A helical minibinder against a Rhodanobacter antitoxin domain

The starting design is a 68-residue minibinder that lays its third helix across a mostly helical face of the target, an antitoxin Xre/MbcA/ParS-like toxin-binding domain-containing protein from Rhodanobacter. All structures and binding effects here come from computation rather than measurement.

Target sequence: MRSSVMKFDNVASELARLAAQREALVSSAFEALEARHPVLAGEVREYIGSRQRAAHWMCAPQRLTGGKIPYDLLAEGDEDGLWDLLEGVT

Starting binder: SEMVEKVASQIRTALSVAKRLNPEAAKPVEREFEEALEDPGITDDDLYFKLVSIQNKTYDLVIELAAS

Backbone model:
Amino acid sequence: MRSSVMKFDNVASELARLAAQREALVSSAFEALEARHPVLAGEVREYIGSRQRAAHWMCAPQRLTGGKIPYDLLAEGDEDGLWDLLEGVT
Amino acid sequence: SEMVEKVASQIRTALSVAKRLNPEAAKPVEREFEEALEDPGITDDDLYFKLVSIQNKTYDLVIELAAS
């Protein structure tokens, strides 16, 4: 009789599931970046210091963009802006 | 593509949660999602990364609303 709609007793469970989906998205999005933009992905990894940190950095709000994440710049077609952002981070 | 459809499904689920928490706060992200899907000239690659951005916004929105 369990509904697919979230019930009150399942709010914490639904939030945990969404958090797990967020982590999976971070990982799979970076895999897609590596496949589709291998030079850029390599430079993000190099500048940020590790693959795992690079994956999260791509999804993290950036002060220099006014809170946009680096994937926002790709979605806007502003790859040059992403390169500029990366060069400004150490 | 299969990756695009997977992310789109995840967005729909996350938007459903956001709308239950605060339907007005969810409207801008929902509109952005609908506009991305309606773009006839967008490539599969561009659509994928656009949907990644939208899903990240949707997750952040849900977390923020749930914490309030």
């Amino acid at each position: 009789m369990r509904s697919s709609v979230m019930k009150f007793d399942n709010v914490a469970s639904e939030l945990a599931r969404l958090a797990a989906q967020r982590e999976a998205l971070v990982s799979s999005a970076f895999e897609a970046l590596e496949a589709r933009h291998p030079v850029l992905a390599g430079e993000v990894r190099e500048y940020i210091g590790s693959r795992q940190r690079a994956a999260h950095w791509m999804c993290a709000p950036q002060r220099l963009t006014g809170g946009k994440i680096p994937y926002d710049l790709l979605a806007e077609g502003d790859e040059d802006g992403l390169w500029d952002l990366l060069e400004g981070v150490t | 593509s299969e990756m695009v459809e997977k992310v789109a499904s995840q967005i729909r689920t996350a938007l459903s949660v956001a709308k239950r928490l605060n339907p007005e706060a969810a409207k801008p992200v929902e509109r952005e999602f609908e506009e991305a899907l309606e773009d006839p000239g967008i490539t599969d690659d561009d659509l994928y990364f656009k949907l990644v951005s939208i899903q990240n916004k949707t997750y952040d929105l849900v977390i923020e609303l749930a914490a309030s």

At one end of helix 3, binder D45 pairs with target R36, and binder F49 lies against target A32, R36 and Y71. In the middle, binder V52 meets target L25, A29 and Y71. Farther along, binder Y59 covers target L18, Q21 and R22, with V17 from binder helix 1 alongside.

Step 1. F49N is predicted to bind far more weakly than the start. The ring that rested on target A32, R36 and Y71 is gone, and the binder can no longer be placed reliably. A small polar amide presumably cannot replace that broad face.

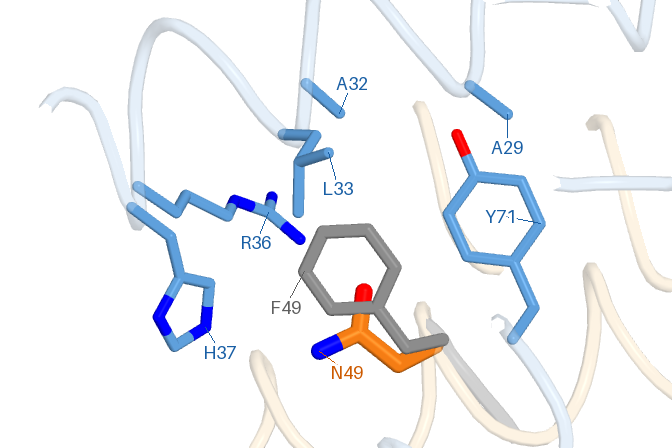
F49N laid onto the earlier design's pose, with the old side chain gray, the new one orange and target residues, including A32, R36 and Y71, blue. The close-ups each come from a single predicted structure, whose polar contacts are dashed; the description keeps to bonds found in a majority of the models.

Step 2. With N56M, predicted affinity rises sharply, and this becomes the current lead. The asparagine, midway along helix 3, hydrogen-bonded to target R22 and the C59 backbone; methionine instead nestles among target R22, L25, V26, C59 and I69. Filling this largely nonpolar pocket appears to be worth more than the hydrogen bonds. Binder D45 also gains a hydrogen bond to target H37.

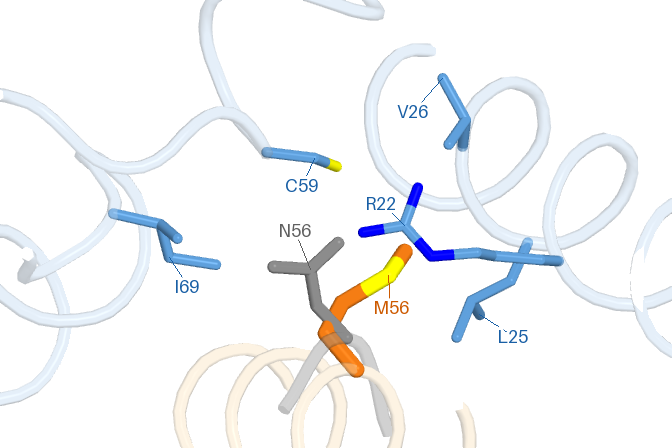
N56M with target R22, L25, V26, C59 and I69.

Step 3. Computed binding goes down steeply with S53K. The serine on helix 3 sat against target D72, and lysine adds a salt bridge to it and contact with target I69. These contacts look favorable and do not explain the loss, though the site may be cramped for a long side chain.

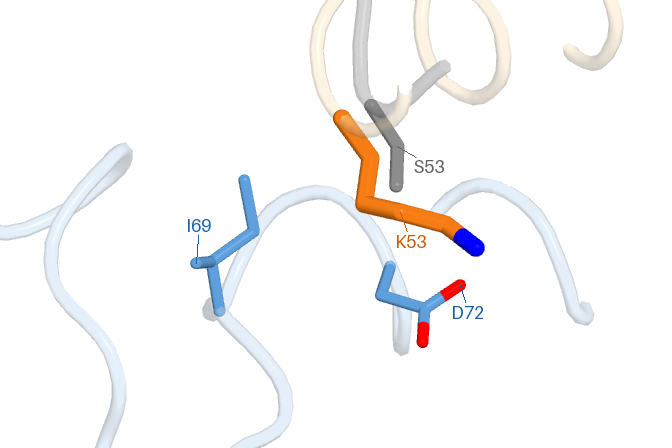
S53K with target I69 and D72.

Step 4. The predicted effect of F49V is strongly negative. In the current lead, the ring spans target A32, L33, H37, Y71 and L74, whereas valine reaches only L74 and A75, and several neighboring contacts lapse. Being hydrophobic is apparently not enough here.

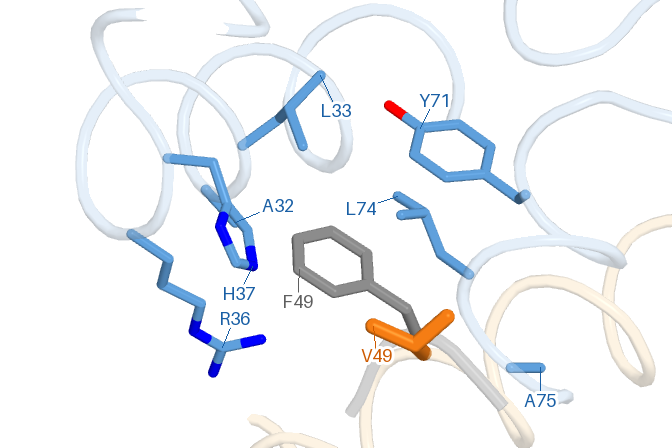
F49V with target A32, L33, H37, Y71, L74 and A75.

Step 5. Q10L, on helix 1, leaves predicted affinity about level and is not kept. Glutamine only grazed target L25, and leucine settles against target Q21. Meanwhile a salt bridge from binder D44 to target R36 disappears, perhaps offsetting the new contact.

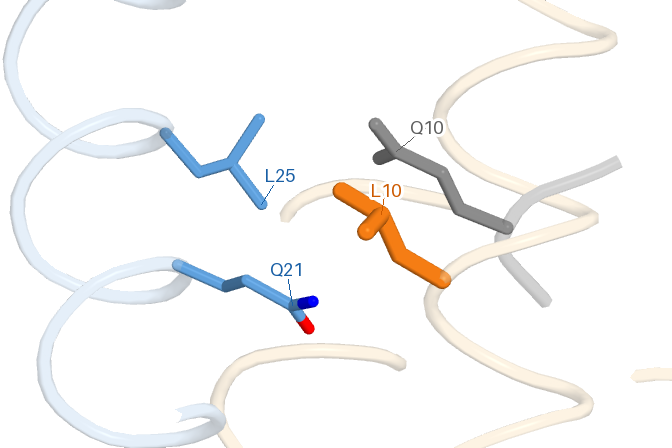
Q10L with target Q21 and L25.

Step 6. Predicted affinity falls a long way with F49M. No dependable binding arrangement emerges once the ring between target L33, Y71 and their neighbors is removed. Methionine is sizeable and nonpolar, which suggests that the ring's flat, rigid shape matters.

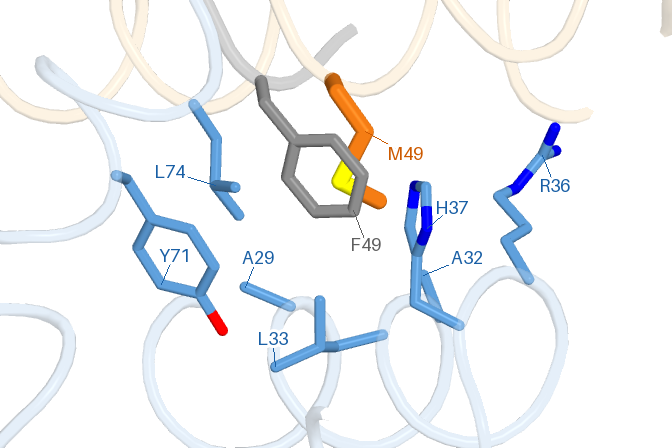
F49M with target A32, L33, H37, Y71 and L74.

Step 7. F49W is predicted to bind about as tightly as the current lead, which retains phenylalanine. Tryptophan preserves the contacts with target A32, L33, Y71 and L74 and trades H37 for A75. Binder D44, D45 and S53 each lose an interaction, yet another aromatic ring seems to serve comparably.

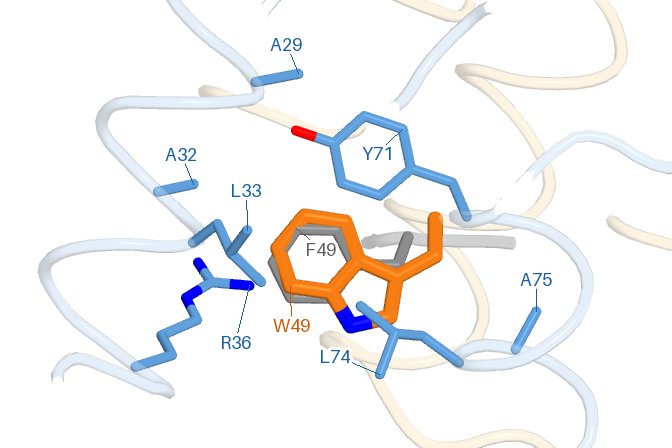
F49W with target A32, L33, Y71, L74 and A75.

Step 8. S1W, at the binder's N terminus, has a negative predicted effect. Neither residue makes lasting contact with the target. The polar links from binder D44 and D45 to target R36 and H37 are lost, but nothing at the mutated position explains why.

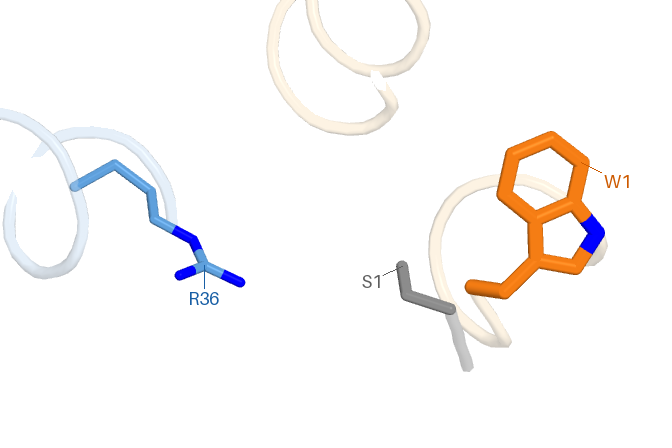
S1W with target R36.

Step 9. With M56W, computed binding goes down. Tryptophan touches the same target residues as methionine, R22, L25, V26, C59 and I69, while contacts shift at both ends of binder helix 3. The bulky ring may force the helix to resettle, where flexible methionine can adapt to the pocket.

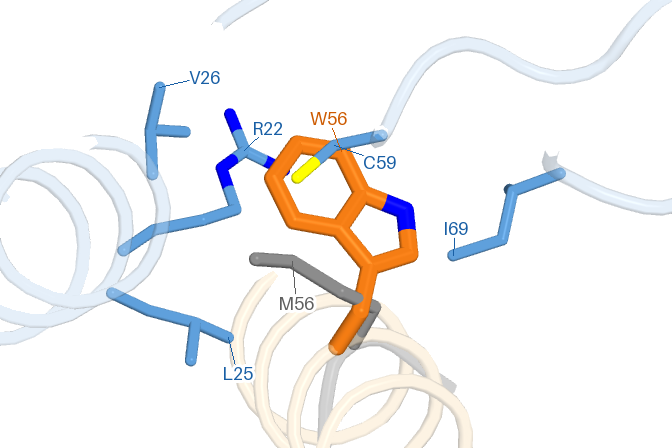
M56W with target R22, L25, V26, C59 and I69.

Step 10. V52G is predicted to bind much more weakly. Valine sat against target A29 and Y71 at the center of the interface, and without it the binder's placement becomes uncertain. Glycine probably leaves a cavity and may also destabilize the helix.

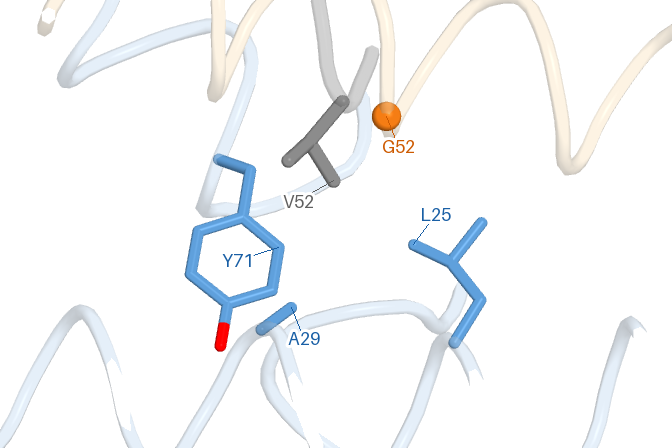
V52G with target L25, A29 and Y71.

Step 11. Computed binding goes up with D46S, which joins N56M in the current lead. Early in helix 3, aspartate merely brushed target L74 and A75; serine lies against A75 and hydrogen-bonds to its backbone. A small neutral hydroxyl likely approaches more easily than a carboxylate, which is costly to strip of water. Binder I63 also picks up target L18, although binder D45 and S53 lose some packing.

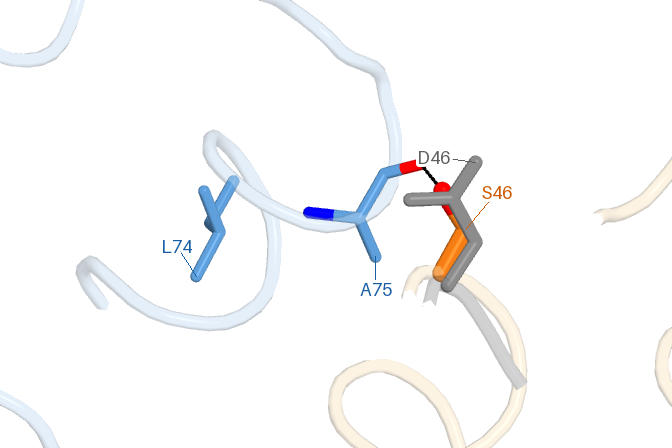
D46S with target L74 and A75.

Step 12. Y48F, Y59N and L65K together make predicted affinity fall sharply. On helix 3, F48 adds target A29 and R36 to the existing A32 contact, and position 65 has little to do with the target either way. Binder Y59 covered target L18, Q21, R22 and L25, but asparagine keeps only R22. That lost coverage is a plausible cause, though the mutations are not tested separately.

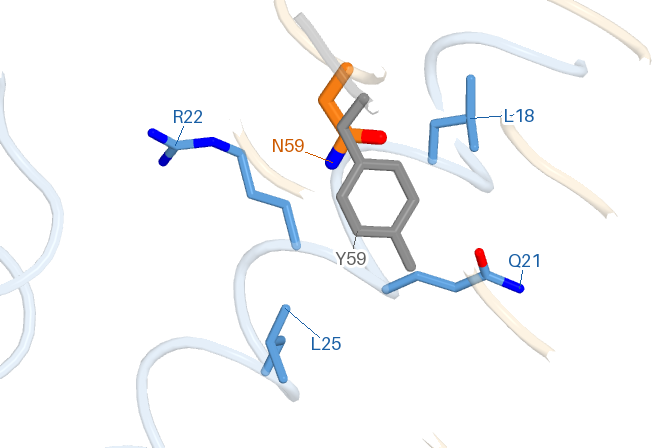
Y59N with target L18, Q21, R22 and L25.

Step 13. For D45S, S53L and D60W combined, the predicted effect is strongly negative. The original side chains formed salt bridges to target R36 and R22 and hydrogen bonds to target H37 and D72, and the variant yields no trustworthy complex. Removing polar anchors all along helix 3 may be responsible, as may the added bulk; no single mutation can be blamed.

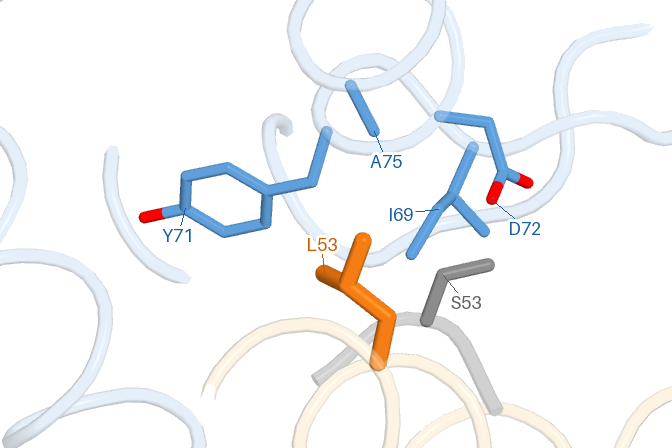
S53L with target I69, Y71, D72 and A75.

Step 14. Computed binding is essentially unchanged by I63M, so the current lead stands. Near the end of helix 3, isoleucine touched target L15 and L18, and methionine extends to A19 as well. Binder R20 also gains a salt bridge to target E14, but the extra contacts bring no clear benefit.

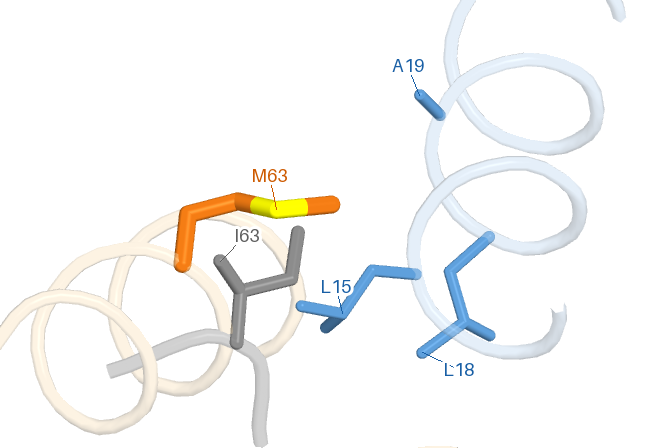
I63M with target L15, L18 and A19.

Step 15. F49K is predicted to bind more weakly. Lysine gives up the ring's contacts with target A32 and L33, but runs along target Y71, L74 and A75 and hydrogen-bonds to H37. That polar bond may be why the penalty is milder than for the other nonaromatic replacements, although those were made before D46S.

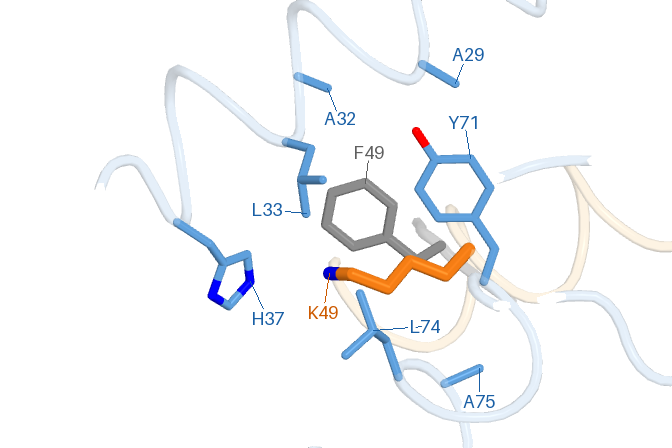
F49K with target A32, L33, H37, Y71, L74 and A75.

Step 16. The variant carrying Q10L, D45E and I63M is predicted to bind more tightly and becomes the current lead. Binder L10 reaches target Q21 and L25, where glutamine had no stable contact. Binder E45 keeps the hydrogen bond to target H37 and lies against target R36 without the former salt bridge, while binder M63 only skims target L15. Binder V7, V17 and R20 gain contacts as F49, M56 and Y59 each shed one, so closer engagement of helix 1 may explain the gain. Q10L and I63M were each neutral alone and D45E is untested alone, so the credit stays with the combination.

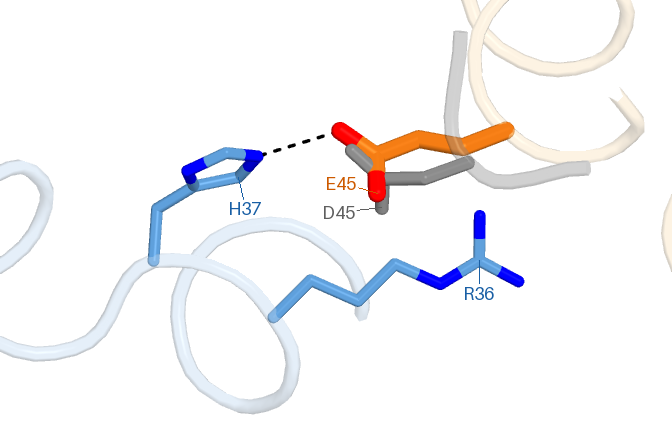
D45E with target R36 and H37.

The best design overall carries Q10L, D45E, D46S, N56M and I63M. It has a confidently modelled interface and is predicted to bind far more tightly than the start.

Final binder: SEMVEKVASLIRTALSVAKRLNPEAAKPVEREFEEALEDPGITDESLYFKLVSIQMKTYDLVMELAAS

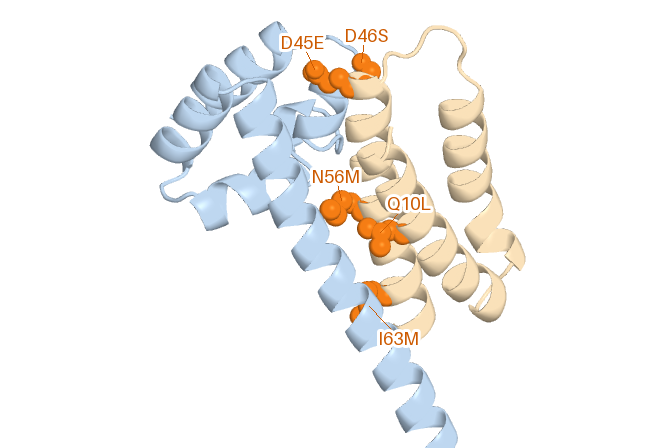
The whole final complex, with the target pale blue, the binder pale orange and side chains that differ from the start as orange spheres.

Against this target, the predictions favor a helix with a well-fitted nonpolar core: an aromatic ring at binder position 49 against target A32, L33, Y71 and L74, valine at binder 52 against target A29 and Y71, and flexible methionine at binder 56 beside target L25 and C59. Around that core they favor serine at binder 46 and 53, hydrogen-bonding to the target's A75 backbone and D72 respectively. With less certainty, since the evidence comes from combined mutations, they favor a binder with tyrosine at 59, an acidic residue at 45 and leucine at 10. The changes they advise against are a nonaromatic residue at 49, glycine at 52, lysine at 53, and either asparagine or tryptophan at 56.